# Designing a minibinder for an Agathobacter rectalis cytoskeletal protein

The target is a polymer-forming cytoskeletal protein from Agathobacter rectalis.

Target sequence: MAHKEKNNRQERGFLRITINGKTITCSGINIVISNGKVIVDGKTIQECNSGDIKVTIEGDVNKIDCGGSVEVHGNSGSIDCGGSCEVSGDVKGDIDAGGSETCGNVSGDIDAGGSVRCRR

Starting binder sequence: SLNEVSAEEVELAIELLEILEGLPPEEAVRLANRVLDGSSVFSPVMKSYIREVAQDHLETGDPEIFRNDIEKLRNFKARLERNQ

Predicted complex (target, then binder):
């Protein structure tokens, strides 16, 4: 049979996301925070301020693209953020952070503007 | 806005998924819809999640779908309990 991988079925997630003290529960794994919007798997789930943003995510995520800082309580795939990045678990992908980066094991490349601390 | 999902709700979702896993795929989708329609126990986000799991299993036939999503909910429940 041709490769019929149903894209994103094993990429479901259940997340609790906190931005500026506001917490929402949502379903998804790909997070974009841009232009004052929190977008999860292509759906805008919340409006947020355009200023300096720190996002805390409880759950396992596939991809994060955020202009601010990011803290993940769980595992993550690729992260592209403008500020610092902290992941309590492992990262299966690349990290591109404007500030410092802290995480467990990383399978991809790390490009951080500040310090890098990874566990091996 | 959506309300928080409690650890009890997550446990019930896990139990439902475990029941669905034991059924033929078409019966699992029908049961999920019947249980979730009109339920006050499950939040809208959880209803959507459970329906998607059952539908993915029907469409793909992948036996690991229920196991993988049950594990995700177990991990989420554990995080809820640590943060409370």
């Amino acid at each position: 049979m041709a490769h019929k991988e149903k894209n994103n079925r094993q990429e479901r997630g259940f997340l609790r996301i906190t931005i500026n003290g506001k917490t929402i529960t949502c379903s998804g794994i790909n997070i974009v925070i841009s232009n004052g919007k929190v977008i999860v798997d292509g759906k805008t789930i919340q409006e947020c301020n355009s200023g300096d943003i720190k996002v805390t995510i409880e759950g396992d995520v596939n991809k994060i693209d955020c202009g601010g800082s990011v803290e993940v309580h769980g595992n993550s795939g690729s992260i592209d953020c403008g500020g610092s990045c902290e992941v309590s678990g492992d990262v299966k992908g690349d990290i591109d952070a404007g500030g410092s980066e802290t995480c467990g094991n990383v399978s991809g490349d790390i490009d951080a503007g500040g310090s890098v601390r990874c566990r091996r | 806005s959506l309300n928080e999902v409690s650890a009890e709700e997550v446990e019930l979702a896990i139990e439902l998924l475990e029941i669905l896993e034991g059924l033929p795929p078409e019966e699992a989708v029908r049961l999920a819809n019947r249980v979730l329609d009109g339920s006050s126990v499950f939040s809208p986000v959880m209803k959507s999640y459970i329906r998607e799991v059952a539908q993915d299993h029907l469409e793909t036939g992948d036996p690991e779908i229920f196991r993988n999503d049950i594990e995700k909910l177990r991990n989420f429940k554990a995080r809820l309990e640590r943060n409370q």

Every structure and every effect described here comes from computer prediction, not from measurement.

## Round 1: V5->Y + D56->G

Relative to the starting design, the first incumbent, V5->Y + D56->G lowers predicted affinity. In the incumbent, binder V5 in helix 1 rests against target F14 and T25, while D56 in helix 3 touches target R9 and forms a salt bridge with R12. The variant cannot be placed reliably. Glycine removes the charge pair and tends to loosen a helix, and tyrosine adds bulk, so either could be responsible. Neither is kept.

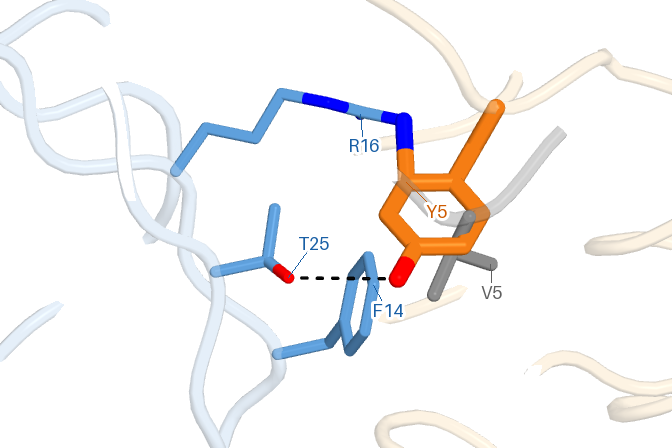
V5->Y near target F14, R16 and T25, with the old side chain in gray, the new one in orange and target residues in blue. In every panel, a dashed line is a polar contact in that particular model; a bond that most other predictions lack is treated as absent in the text.

## Round 2: L2->N

With L2->N, the binder is predicted to hold the target about as tightly as the incumbent does. Neither leucine nor asparagine at this helix 1 position makes a lasting target contact, which may explain the indifference. Binder D69 gains some packing against target R12, without evident benefit. L2 stays.

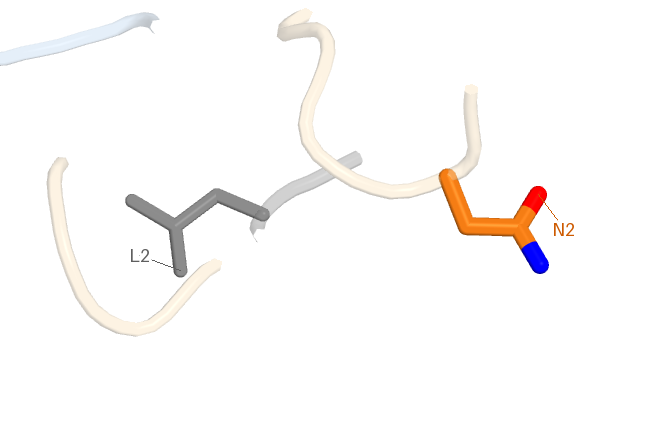
L2->N, with the old binder laid onto the new pose and no target residue near enough to draw.

## Round 3: D69->W

The D69->W variant is predicted to associate less readily than the incumbent. Binder D69, in helix 4, forms a salt bridge with target R12, and with tryptophan there the binding geometry becomes uncertain. An indole can stack against arginine but cannot balance its charge. This lone substitution suggests that the site favors a small acidic side chain, and D69 is retained.

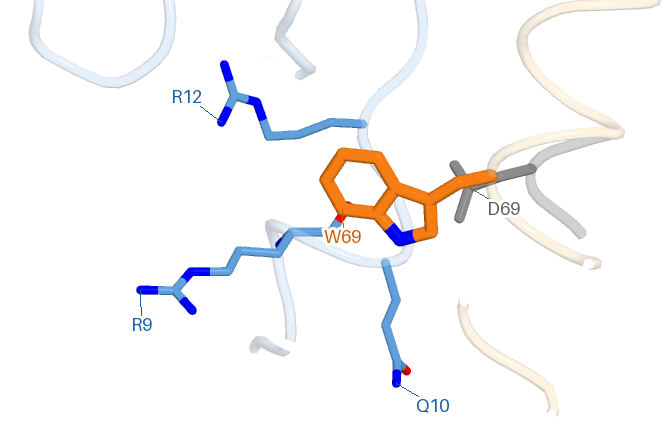
D69->W beside target R9, Q10 and R12.

## Round 4: I65->W + F76->T

For I65->W + F76->T, predicted binding gets worse. Both positions lie in binder helix 4, where I65 only grazes target R9 and R12 but F76 lies across the strand residues F14, L15 and R16. No dependable complex emerges for the variant. Threonine is probably too small to cover that strand, although the bulk of W65 may also interfere. The incumbent stands.

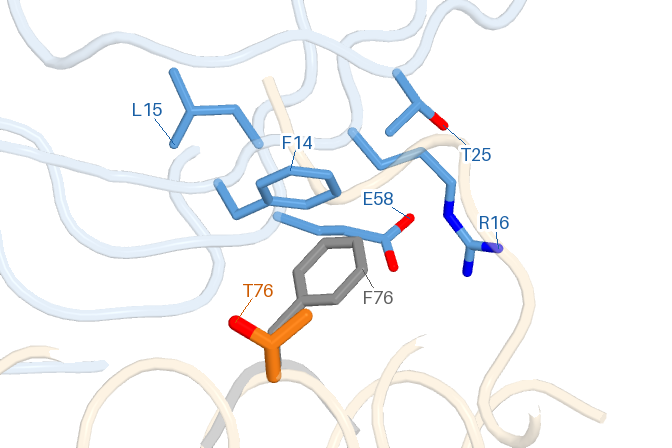
F76->T near target F14, L15, R16, T25 and E58, with the variant laid onto the earlier design's pose.

## Round 5: E52->D

In the prediction, E52->D appears to boost binding. The substitution shortens an acidic side chain in binder helix 3 by one methylene group and preserves its charge. Both versions only brush target R12, so the contacts do not explain the gain. The D52 design becomes the incumbent.

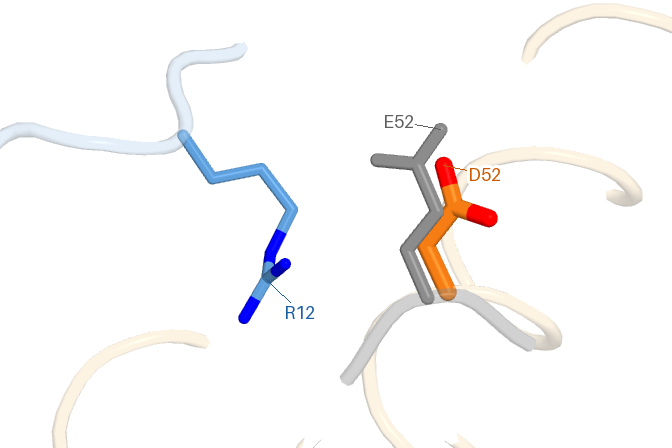
E52->D beside target R12.

## Round 6: V45->F + D69->Q + R79->E

The predicted outcome of V45->F + D69->Q + R79->E is a large loss of binding. In the incumbent, V45 in helix 3 nestles against target F14 and C26, and D69 pairs with target R12. Binder R79, in helix 4, lies along target E58 and G59, forms a salt bridge with D60 and hydrogen-bonds to the backbone of H73.

The variant has no well-defined placement. Phenylalanine may crowd the valine's site, glutamine gives up a charge pair, and glutamate brings negative charge to an acidic patch. These effects cannot be separated, and all three substitutions are dropped.

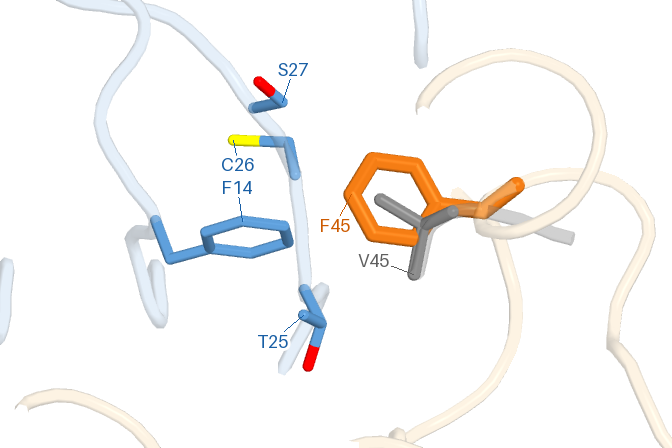
V45->F near target F14, T25, C26 and S27.

## Round 7: V45->I + I65->Y

Against the incumbent, V45->I + I65->Y sharply lowers predicted affinity. Isoleucine adds just one carbon to the side chain that meets target F14 and C26, while tyrosine puts a ring where binder I65 skims target R12. The variant's position on the target is unresolved. The valine may fit with little room to spare, but this is also the second setback involving an aromatic residue at 65. Both original residues stay.

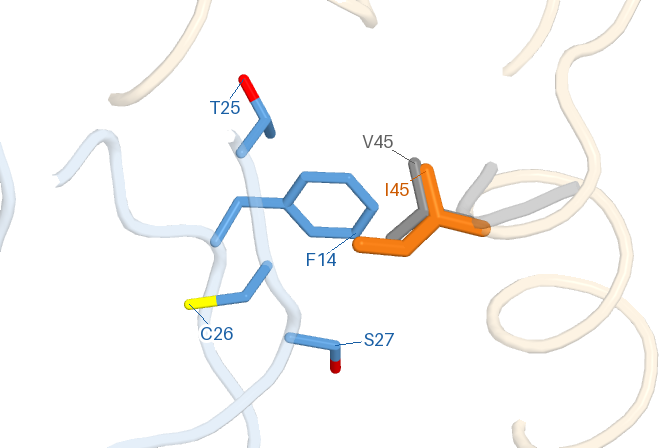
V45->I near target F14, T25, C26 and S27.

## Round 8: E4->Q + V53->A + F76->D

With E4->Q + V53->A + F76->D, the binder is expected to hold the target far more loosely. Binder E4, in helix 1, has only a glancing contact with target T25. V53 in helix 3 supports target R12, and F76 covers target F14, L15 and R16. The variant yields no trustworthy arrangement. As in round 4, a small polar residue replaces the ring at 76, a plausible cause, though trimming V53 may contribute. Nothing carries forward.

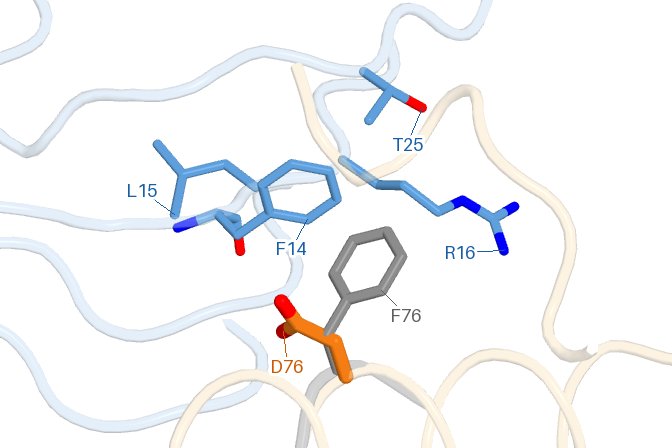
F76->D near target F14, L15, R16 and T25, with the variant laid onto the earlier design's pose.

## Round 9: R79->Y + L80->V

The R79->Y + L80->V variant is predicted to associate more readily than the incumbent. Binder Y79 gives up the arginine's salt bridge to target D60 and its hydrogen bond to the H73 backbone. Instead it spreads over target E58, G59, D60, H73 and G74 and hydrogen-bonds to D60. Next to it in helix 4, V80 touches target R16 as leucine did, and binder N83 gains contact with target H73.

Glycines leave the backbone accessible to a flat ring, so tyrosine plausibly suits this patch, although its effect is not isolated from that of V80. Both substitutions enter the incumbent.

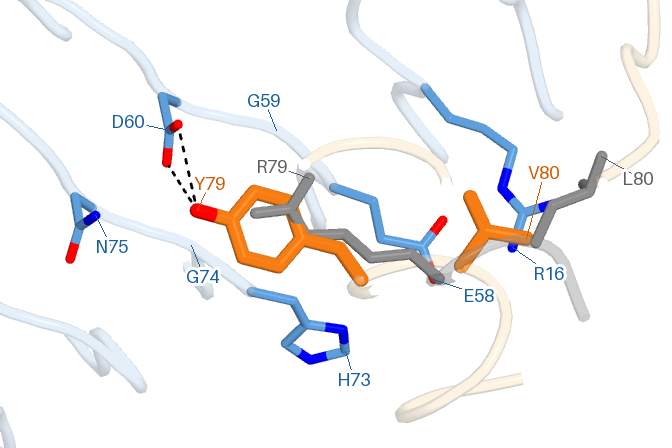
R79->Y + L80->V with target R16, E58, G59, D60, H73, G74 and N75.

## Round 10: E4->R + L73->Y + V80->A

For E4->R + L73->Y + V80->A, predicted binding gets much worse. In the incumbent, E4 grazes target T23 and T25, L73 in helix 4 leans on target F14, and V80 meets target R16. The variant cannot be positioned with confidence. A larger, more polar residue at 73 could disturb the packing around F14, while alanine offers R16 less surface and arginine reverses the charge at 4. No single cause stands out, and the set is discarded.

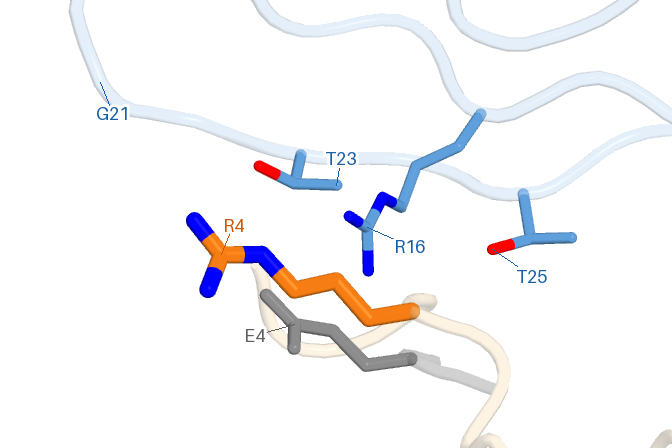
E4->R near target R16, G21, T23 and T25, with the variant laid onto the earlier design's pose.

## Round 11: E8->R + V10->A

As modelled, E8->R + V10->A appears to compromise binding. Neither helix 1 position holds a consistent target contact before or after. Elsewhere, binder V5 gains a backbone hydrogen bond to target T25, while V45 loses its contact with that threonine. The effect is presumably indirect, and the contacts give no clear cause. The incumbent is unchanged.

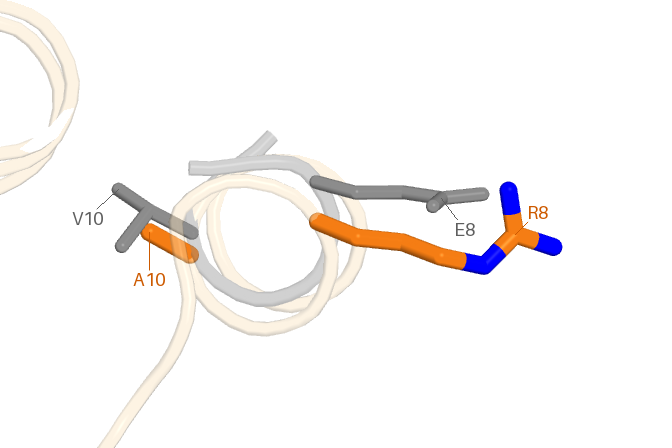
E8->R + V10->A, with no target residue close enough to draw.

## Round 12: V5->D + H57->A

The computed outcome of V5->D + H57->A is a gain in binding. Aspartate at binder position 5 gives up the valine's contacts with target F14 and T25, and position 57 in helix 3 has no persistent target contact in either form. The contacts do not account for the gain, but they show that V5 is dispensable here. Aspartate near a helix's N-terminus and alanine within a helix are often stabilizing, which might help. Both are adopted.

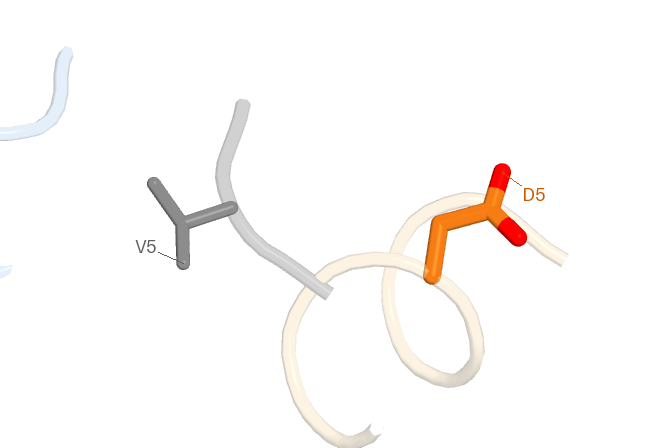
V5->D, with the old binder laid onto the new pose and no target residue within drawing range.

## Round 13: S6->R + V45->D + M46->F

Taking the incumbent as the baseline, S6->R + V45->D + M46->F greatly lowers predicted affinity. In binder helix 1, the hydrogen bond from S6 to target R16 gives way to packing between R6 and target T25. Where V45 touched target F14, T25 and C26, D45 reaches only C26. Binder F46 meets F14 as methionine did, and binder K72 no longer lies against target R12.

A carboxylate is a poor replacement for nonpolar contact with F14, which makes D45 a likely contributor, along with the lost hydrogen bond. None of the three is kept.

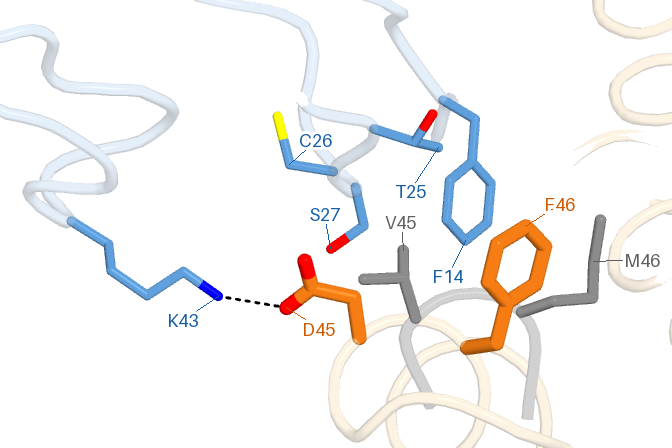
V45->D + M46->F near target F14, T25, C26, S27 and K43.

## Round 14: V45->M + Y79->P

With V45->M + Y79->P, the binder is predicted to grip the target much more loosely. Methionine puts a long, flexible chain into the valine's site on target F14, T25 and C26. Proline removes the ring that covers target G59, D60, H73 and G74, together with its hydrogen bond to D60, and may distort binder helix 4. No credible binding geometry results. Either substitution could be to blame, and the incumbent remains.

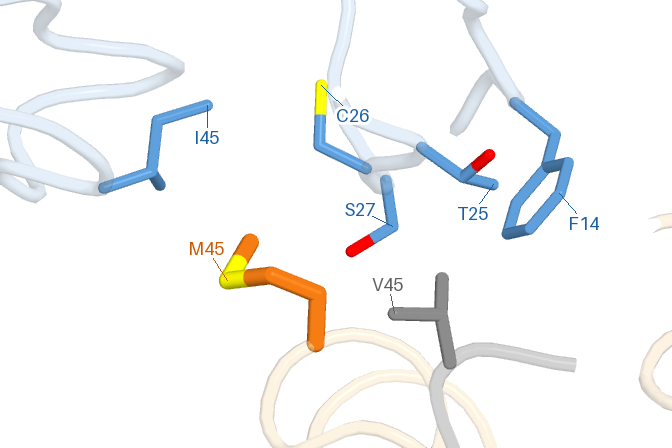
V45->M near target F14, T25, C26, S27 and I45.

## Round 15: V45->Y + K72->M

The V45->Y + K72->M variant is expected to associate far less readily than the incumbent. Binder Y45 keeps contact with target T25 and C26 but loses F14. In helix 4, K72 had rested on target R12 and hydrogen-bonded to its backbone, whereas M72 settles against target G13 and F14. Binder Y79 also picks up target E58.

Every replacement of V45 has accompanied a large predicted loss, which points to a close steric fit, although none was made alone. Both substitutions are set aside.

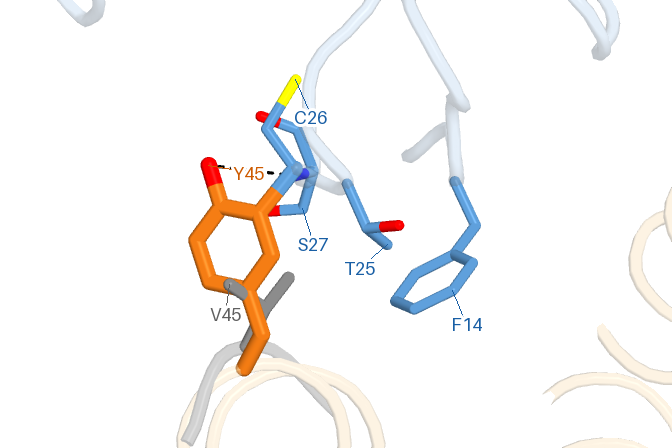
V45->Y near target F14, T25, C26 and S27.

## Round 16: L2->N + F66->Y + E71->A

For L2->N + F66->Y + E71->A, predicted binding stays about where it was. Asparagine loses only the faint touch of binder L2 on target R16. Positions 66 and 71, in helix 4, make no regular target contact before or after. As in round 2, changes outside the main contacts appear to be tolerated without benefit, and the incumbent is retained.

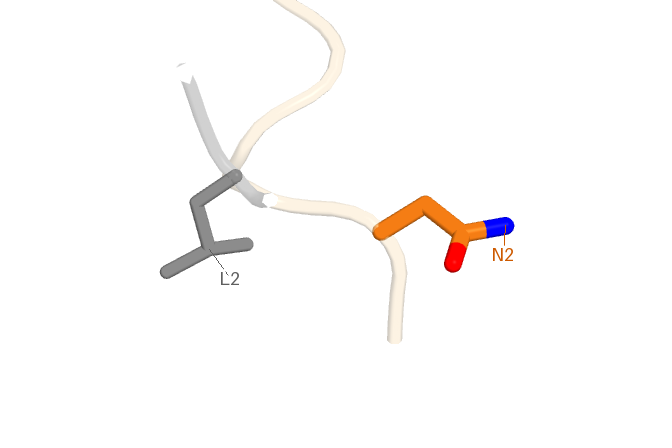
L2->N, with the old binder laid onto the new pose and no target residue close enough to show.

## Round 17: V10->A + V35->I + K72->I

According to the prediction, V10->A + V35->I + K72->I appears to strengthen binding. Binder A10 loses a marginal contact with target F14, and position 35 in helix 2 has no stable target contact either way. I72 trades the lysine's interactions with target R12 for packing against G13. Contact with target E58 passes from binder F76 to V80.

Isoleucine may fit well over the glycine while removing a positive charge near R12, but the credit belongs to the set. The result suggests that losing K72 does not by itself explain round 15, and that A10 need not be the culprit in round 11. All three substitutions are carried forward.

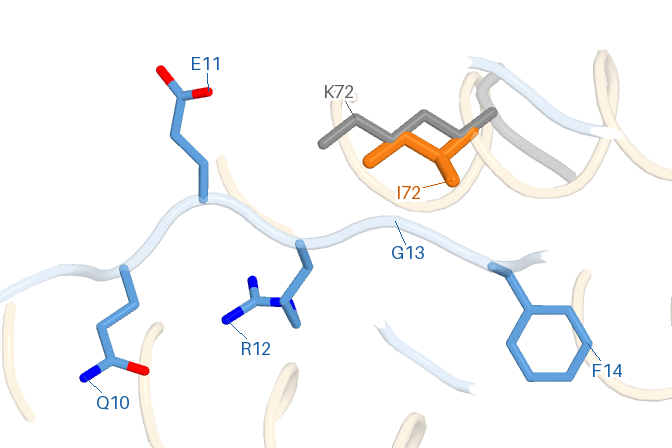
K72->I beside target Q10, E11, R12, G13 and F14.

## The resulting design

The best design overall is that of round 17, which carries V5->D + V10->A + V35->I + E52->D + H57->A + K72->I + R79->Y + L80->V. Its interface is modelled with confidence, and its predicted binding is far better than that of the starting design.

Final binder sequence: SLNEDSAEEAELAIELLEILEGLPPEEAVRLANRILDGSSVFSPVMKSYIRDVAQDALETGDPEIFRNDIEILRNFKAYVERNQ

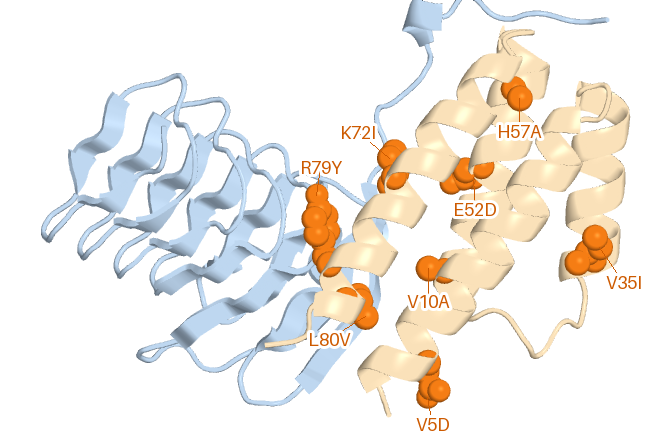
The whole final complex, with the target in pale blue, the binder in pale orange and side chains that differ from the start as orange spheres.

## What the target asks of a binder

The predictions favor a hydrophobic cluster around target F14, supplied by binder V45, M46, Y49, L73 and F76. Valine is the preferred residue at 45, where it also meets target T25 and C26, and a large ring is preferred at 76, along the strand from F14 to R16.

Beside this cluster, they favor acidic partners for the target's basic residues. Binder D56 and D69 pair with target R12, and the loop residue D62 pairs with target K6 and R9. Binder Y49 and V53 add packing against R12, I65 against R9 and I72 against the neighboring G13.

At the target's glycine-containing loops, the favored combination is a tyrosine at 79, hydrogen-bonded to target D60, with V80 against target R16 and E58. Binder N3, S6 and the backbone of L2 also hydrogen-bond to R16.

The clearest single change to avoid is replacing D69 with tryptophan. Evidence from combined substitutions also argues against replacing V45, putting small polar residues at 76, aromatic residues at 65 or 73, glycine at 56, or glutamate or proline at 79. Positions with little direct contact still deserve exploration, since the aspartate at 52 improves predicted binding without any new interaction of its own.